The surface this antibody Fv covers belongs to an HPr family phosphocarrier protein from Clostridia. It is mostly helical, mixes charged and nonpolar side chains, and is bordered by the N-terminal strand and a loop at the C-terminus. No measurements are involved here: every structure and every outcome is a computed prediction.

Target sequence: MNIRIKVATMKDAEHLSSICKNFPHEFYLRGDKFCVDPKSTLGVLAMMYSARDNMYIDTGDMDDCVMENFVKALNGFVVK

Starting Fv: VH: EVQLQQSGAELVKPGASVKLSCTASGFTLDIYLMHWVKQRPEQGLEWIGRILALVGSTKYDPKFQGKATITADTSSNTAYLQLSSLTSEDTAVYYCARGMFLEYWGQGTTLTVSS VL: DIVLTQSQKFMSTSVGDRVSVTCKASQNVNDKLAWYQQKPGQSPKALIYSATERISGVPDRFTGSGSGTDFTLTISNVQSEDLAEYFCQQYYNGVYTFGGGTKLEIK

Co-folded model of the target and the binder:
Amino acid sequence: MNIRIKVATMKDAEHLSSICKNFPHEFYLRGDKFCVDPKSTLGVLAMMYSARDNMYIDTGDMDDCVMENFVKALNGFVVK
Amino acid sequence: EVQLQQSGAELVKPGASVKLSCTASGFTLDIYLMHWVKQRPEQGLEWIGRILALVGSTKYDPKFQGKATITADTSSNTAYLQLSSLTSEDTAVYYCARGMFLEYWGQGTTLTVSS
Amino acid sequence: DIVLTQSQKFMSTSVGDRVSVTCKASQNVNDKLAWYQQKPGQSPKALIYSATERISGVPDRFTGSGSGTDFTLTISNVQSEDLAEYFCQQYYNGVYTFGGGTKLEIK
């Protein structure tokens, strides 16, 4: 599953990485040219400066129960 | 107060399509799993599918692939069920429900497909 | 598909009795099982989730038990308003399925 997101500030990057750390899943933060581990604040910052609004979290397969909880936690980051 | 208000009863001809609606109040629909369920008197409850609108995730029971289309409009806080190529087998009450274990239910919409 | 079987289609009981509604899954669903009550002419109402967890506002006389493949809804001290059909439902694998239902009659 791919979730389009926006990260605007260093605080956003810290918050995003802390949310992702609460889940045991293997996530990929993907941009135009590369991907990073969104559990790494430094990785998120690198992607923020590289991809601007063209980044998404690739979650792989996720149970509906976990998906609902994860999406609620990410709500402030999701590009609608 | 969490509420799901469904659209009114429908009487349609075989071969037509219909679009049923489910409007949420007391919560933002797009961050919850929203389900559609079919009920016929002798056949019990059948899960059709669900949507998680914020991320555009949909899933259907294989029996309803090609028959049913679930969409949502976040600006109106409304989920939709579209049924195509209607037959008498589609005559039923249709419910919308919220949550990972369907904790809140709408009042139901009766669809009658005239033979 | 995961099939849920409620072997009793109809059950009859008396006010004050204890009754058990059973549900058997064709494969392991862990604790991802819910129970619903549907009174005549009404939409379903959720009673139990996670096999044993009572929804807020549901009377204590409704108790869920079991895990894996064998689940039970027990209604103690049955009341006349418990006249309804009861369904189990699994939400384990993202394709949700319901049991066939058990109609409870109060004599």

Numbering runs sequentially along each chain, not by an antibody scheme. Binder residues are marked heavy or light, and the rest are the target's. The helical part of the site presents Asp64, Cys65, Met67, Glu68, Val71, Lys72 and Asn75, the strand adds Met1 and Ile3, and the loop adds Val78 and Lys80. Each design is built on, and compared with, the best one so far, called the baseline.

What does heavy A53N, in CDR-H2, do to the starting Fv?

Prediction: The design scores level with the baseline and is not kept. Neither alanine nor asparagine makes a lasting contact with the target, so the added amide appears to have no partner there.

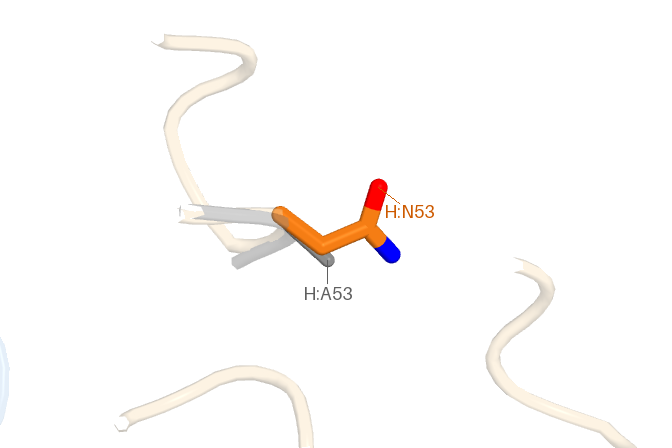
Heavy A53N, with the old side chain gray and the new one orange; target residues, blue in close-ups, are too distant to be drawn. The close-ups each come from a single predicted structure, whose polar contacts are dashed; the text counts only contacts that most of the models share.

How does heavy V55P/light Y96L fare?

Prediction: It comes out far behind and is dropped. In the baseline, heavy Val55 of CDR-H2 rests against Met1, Ile3 and Val71, while light Tyr96 of CDR-L3 lies against Asp64 and hydrogen-bonds to it. The variant cannot be placed reliably on the target. Leucine has no hydroxyl for that bond, and proline may distort its loop, so either could be responsible.

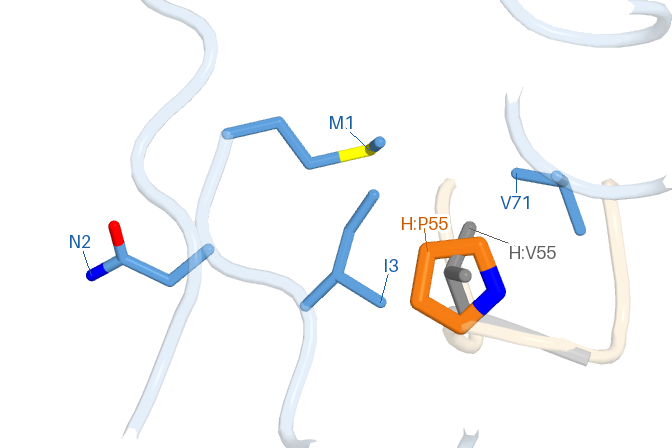
Heavy V55P with target Met1, Asn2, Ile3 and Val71.

What happens when heavy M100F puts an aromatic ring in CDR-H3?

Prediction: The substitution is predicted to strengthen binding, and it enters the baseline. Both methionine and phenylalanine pack against Cys65. With the partner unchanged, the contacts do not explain the gain, though a flat, less flexible ring may cover this spot more snugly.

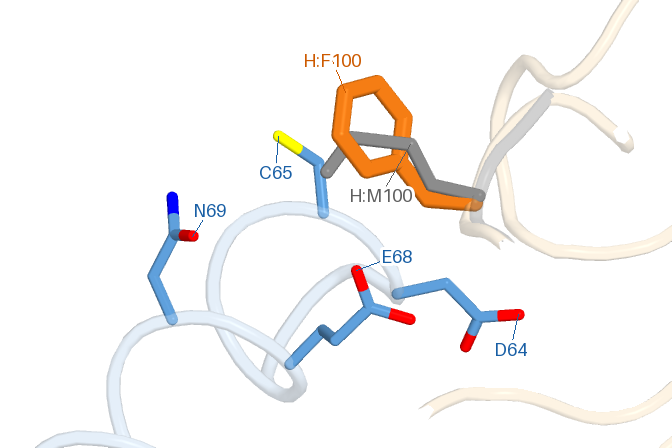
Heavy M100F with target Asp64, Cys65, Glu68 and Asn69.

Where does heavy R50F/L54V, a pair in CDR-H2, land?

Prediction: Far below the baseline, which stands. Heavy Arg50 forms a salt bridge with Asp64, and heavy Leu54 spans Val71, Asn75, Val78 and Lys80. No dependable binding arrangement emerges for the variant. Phenylalanine cannot pair with a carboxylate as arginine does, and valine has less reach than leucine, but this design does not separate the two effects.

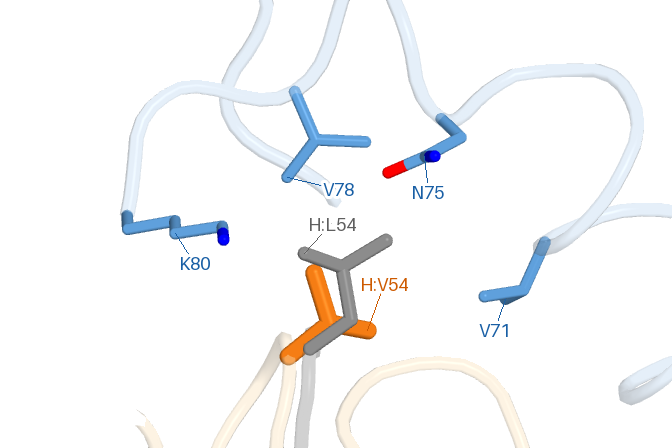
Heavy L54V, laid onto the earlier design's pose, with target Val71, Asn75, Val78 and Lys80.

What is the effect of light G94D in CDR-L3?

Prediction: It is expected to reduce affinity and is set aside. Light Gly94 only grazes Asp64, and the aspartate that replaces it holds no steady contact. Repulsion between neighboring carboxylates is a plausible cause.

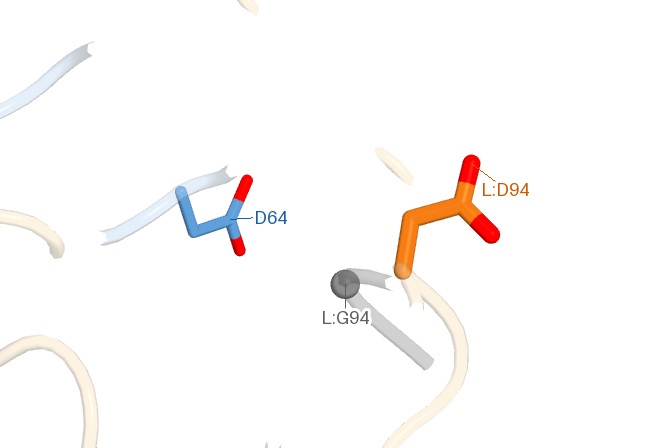
Light G94D with target Asp64.

What follows from reversing a charge with heavy R50D?

Prediction: A large predicted loss, so the arginine stays. The baseline has the salt bridge from heavy Arg50 to Asp64, whereas the variant's position on the target is uncertain. The substitution probably turns an attraction into a repulsion.

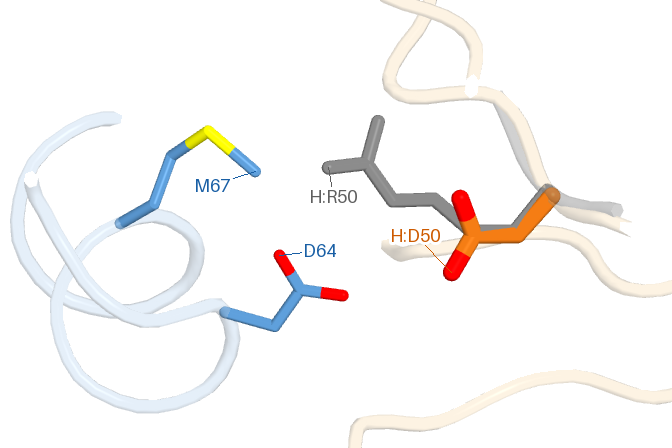
Heavy R50D, laid onto the earlier design's pose, with target Asp64 and Met67.

How does heavy L54E compare with the baseline?

Prediction: It scores far below and is not adopted. Glutamate still lies against Val71 and Val78 and forms a salt bridge with Lys80, but it lacks leucine's contact with Asn75. Elsewhere, heavy Ile31 also loses Asn75, while light Tyr96 gains packing against Asp64. A new salt bridge is no guarantee of a gain: the cost of holding a charge beside nonpolar valines likely outweighs it.

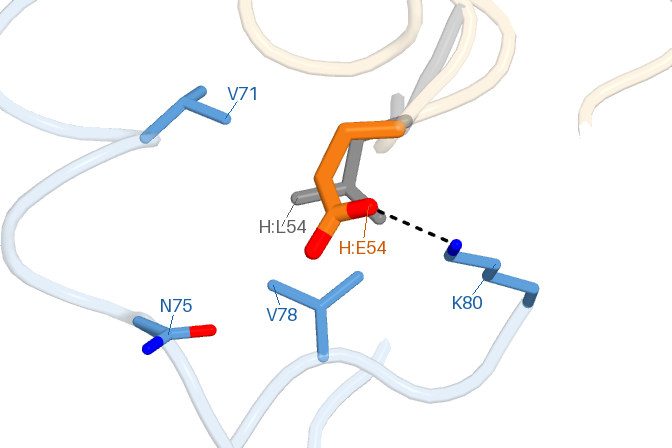
Heavy L54E with target Val71, Asn75, Val78 and Lys80.

What if heavy Y32L/L52F removes a ring from CDR-H1 and adds one to CDR-H2?

Prediction: The pair is predicted to weaken binding greatly and is discarded. Beforehand, heavy Tyr32 leans on Lys72, and heavy Leu52 sits against Met67 and Val71. Afterward, the complex is too uncertain for contacts to be read. Phenylalanine may crowd the helix, or leucine may cover the lysine less well than tyrosine does.

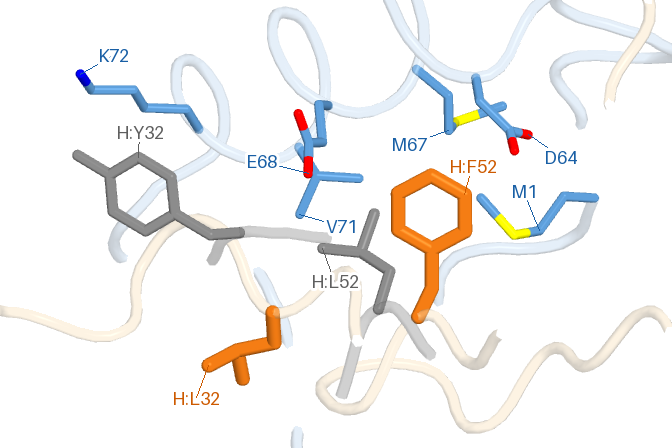
Heavy Y32L/L52F with target Met1, Asp64, Met67, Glu68, Val71 and Lys72.

What comes of heavy L33V/light Y96R?

Prediction: The design falls far behind, leaving the baseline in place. Heavy Leu33 of CDR-H1 packs against Asp64 and Glu68 and makes a backbone hydrogen bond to Glu68, while light Tyr96 hydrogen-bonds to Asp64. Although arginine could in principle pair with Asp64, the variant finds no convincing fit. The shorter, beta-branched valine, the long arginine, or both may suit the local geometry poorly.

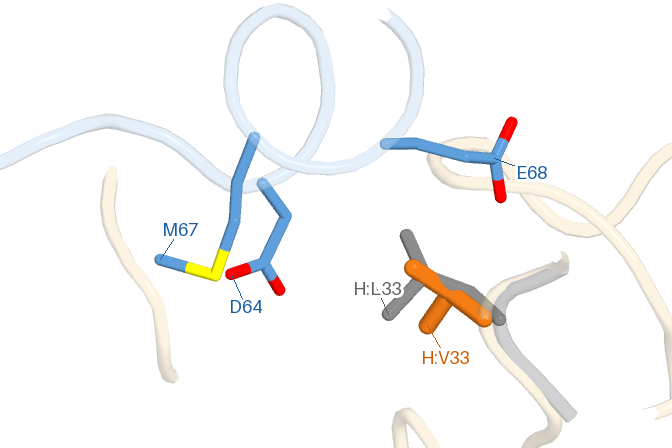
Heavy L33V with target Asp64, Met67 and Glu68.

Which way does heavy Y32H/L54F move the result?

Prediction: It is expected to reduce affinity sharply, and neither substitution is kept. Histidine only brushes Glu68 and Lys72, where tyrosine packs against Lys72. Phenylalanine retains Val71 and Val78 and reaches Ile3, but gives up Asn75 and Lys80. Meanwhile, heavy Ile31 picks up Val71 and heavy Val55 loses it. The loops seem to settle differently, though neither substitution can be singled out.

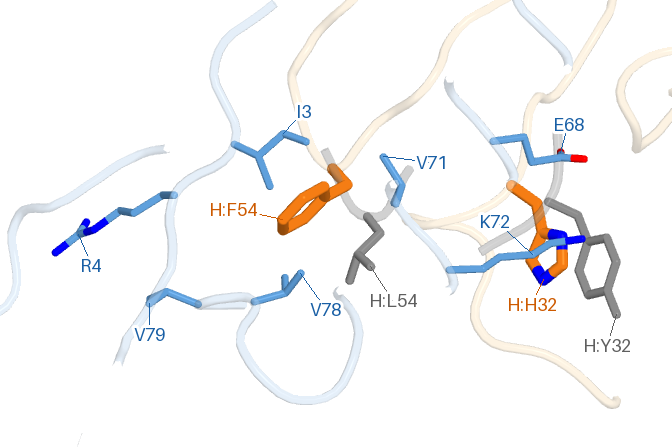
Heavy Y32H/L54F with target residues including Ile3, Glu68, Val71, Lys72 and Val78.

What do the two asparagines of heavy A53N/S57N do in CDR-H2?

Prediction: They bring a predicted gain, and both are carried forward. Heavy Ser57 scarcely reaches Met67, whereas heavy Asn57 packs against Met1 and Met67. Heavy position 53 stays out of steady contact. Since heavy A53N alone makes no difference in the starting Fv, the longer side chain at heavy position 57 is the likelier source of the gain.

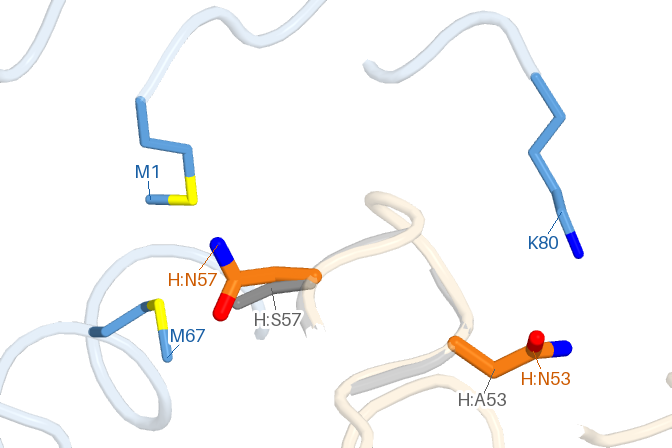
Heavy A53N/S57N with target Met1, Met67 and Lys80.

How does heavy T58I/light G94S turn out?

Prediction: It comes out ahead and becomes the baseline. Heavy position 58, in CDR-H2, has no lasting target contact as threonine or isoleucine, and light Ser94 skims Asp64 just as glycine does. The contacts explain neither the gain nor which substitution supplies it.

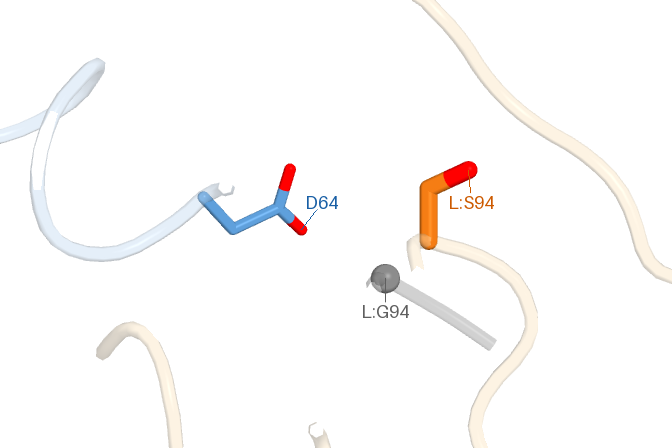
Light G94S with target Asp64.

What about light I55F, in CDR-L2?

Prediction: Expected affinity is about unchanged, and the isoleucine remains. Neither side chain engages the target steadily, so the ring presumably has nothing new to cover.

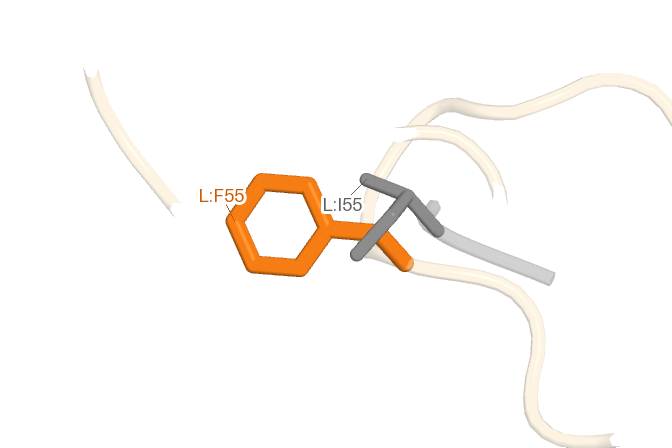
Light I55F, with no target residue close enough to be drawn.

What happens when heavy I31F/Y32F places adjacent phenylalanines in CDR-H1?

Prediction: The design scores below the baseline and is passed over. Heavy Phe31 keeps isoleucine's contacts with Lys72 and Asn75, and heavy Phe32 keeps tyrosine's with Lys72. However, heavy Leu54 loses Asn75 and Lys80, which suggests that a change in one loop can disturb its neighbor while preserving its own contacts.

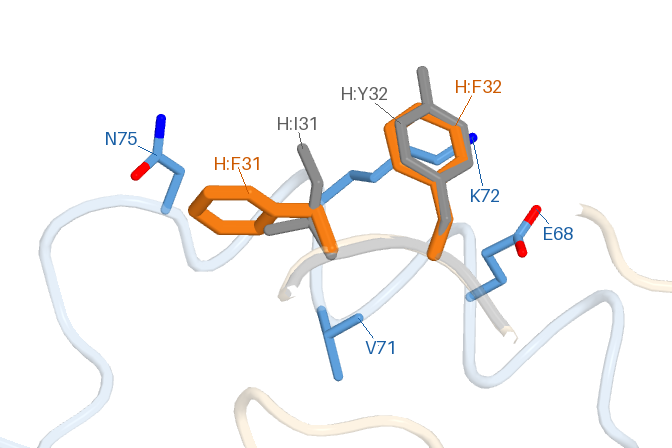
Heavy I31F/Y32F with target Glu68, Val71, Lys72 and Asn75.

How does the nonpolar substitution heavy R50L perform?

Prediction: It is predicted to weaken binding severely and is rejected. Leucine cannot form arginine's salt bridge with Asp64, and the variant has no well-defined placement. Because a neutral replacement also brings a large loss, repulsion alone seems insufficient to explain heavy R50D. The missing salt bridge is the likely common cause.

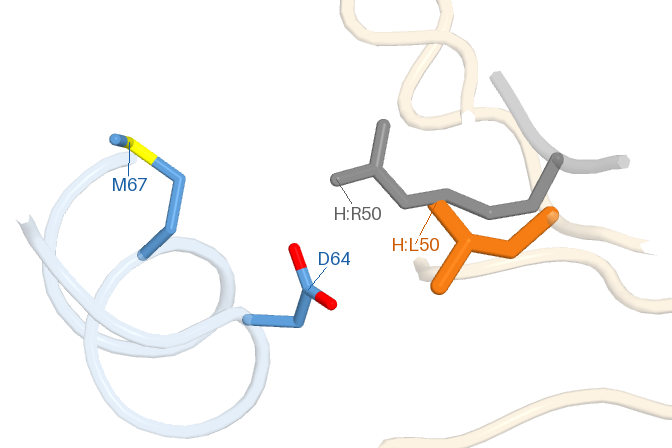
Heavy R50L with target Asp64 and Met67.

What results from shortening two side chains with heavy E103D/light L33V?

Prediction: The design roughly ties with the baseline, which is retained. Heavy position 103 in CDR-H3 and light position 33 in CDR-L1 have no stable target contact before or after, which is probably why these conservative substitutions are tolerated.

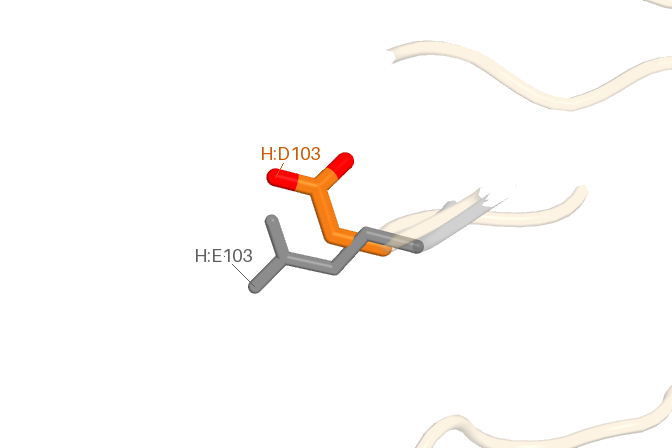
Heavy E103D, with no target residue close enough to be drawn.

Where does heavy L33V/light Y96D stand?

Prediction: It shows a large predicted loss and is not carried forward. In the baseline, heavy Leu33 holds Asp64 and Glu68, and light Tyr96 both packs against and hydrogen-bonds to Asp64. The variant yields no trustworthy complex. The new aspartate may repel Asp64, but heavy L33V also appears in the earlier design with light Y96R, so the valine could account for both losses.

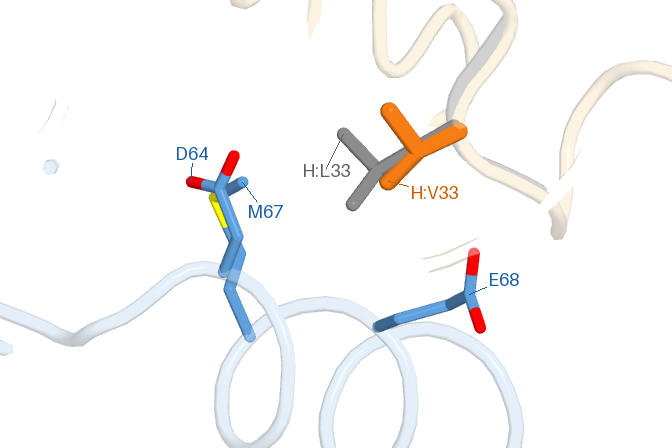
Heavy L33V, laid onto the earlier design's pose, with target Asp64, Met67 and Glu68.

The best design overall carries heavy A53N/S57N/T58I/M100F and light G94S. It scores far above the starting Fv, and its interface is predicted with moderate confidence.

Final Fv: VH: EVQLQQSGAELVKPGASVKLSCTASGFTLDIYLMHWVKQRPEQGLEWIGRILNLVGNIKYDPKFQGKATITADTSSNTAYLQLSSLTSEDTAVYYCARGFFLEYWGQGTTLTVSS VL: DIVLTQSQKFMSTSVGDRVSVTCKASQNVNDKLAWYQQKPGQSPKALIYSATERISGVPDRFTGSGSGTDFTLTISNVQSEDLAEYFCQQYYNSVYTFGGGTKLEIK

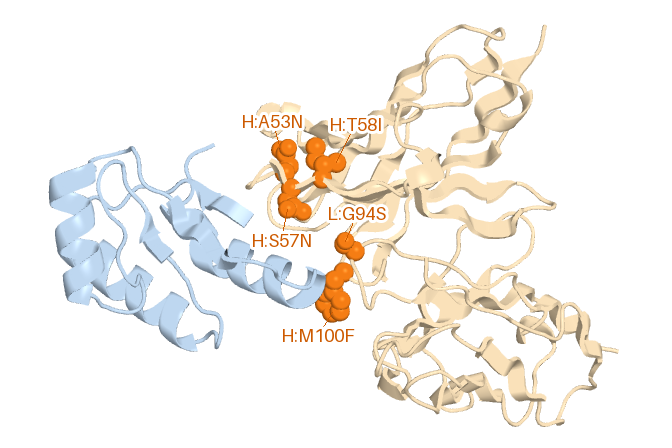
The whole final complex, with the target pale blue, the binder pale orange and the side chains that differ from the start as orange spheres.

Against this target, the predictions favor a binder that pairs with the charges of Asp64 and Lys80 and covers the surface between them with well-fitted, largely nonpolar side chains. At Asp64, the clearest preference is for positively charged heavy Arg50, accompanied by the hydrogen bond from light Tyr96. In the final model, Lys80 takes a salt bridge from heavy Asp30 and a hydrogen bond from heavy Thr74 in the framework, though no substitution tests either.

In between, aliphatic heavy Leu52, heavy Leu54 and heavy Val55 gather around Val71. Heavy Ile31 and heavy Tyr32 cover Lys72, and heavy Leu33 meets Asp64 and Glu68. Of these, only heavy Leu54 is changed on its own, so the case for keeping the others, and light Tyr96, rests on paired substitutions. The predictions also favor a phenylalanine at heavy position 100, which lies against Asp64 and Cys65 in the final model, and an asparagine at heavy position 57, reaching Met1 and Met67. Heavy Ile58 and light Ser94 are favored as a pair, for unclear reasons.

The predictions argue against removing heavy Arg50, bringing acidic side chains near Asp64, or putting a negative charge at heavy position 54, even with Lys80 within reach. They also discourage reshaping the central contacts of CDR-H1 and CDR-H2, where every design that introduces a phenylalanine comes out behind.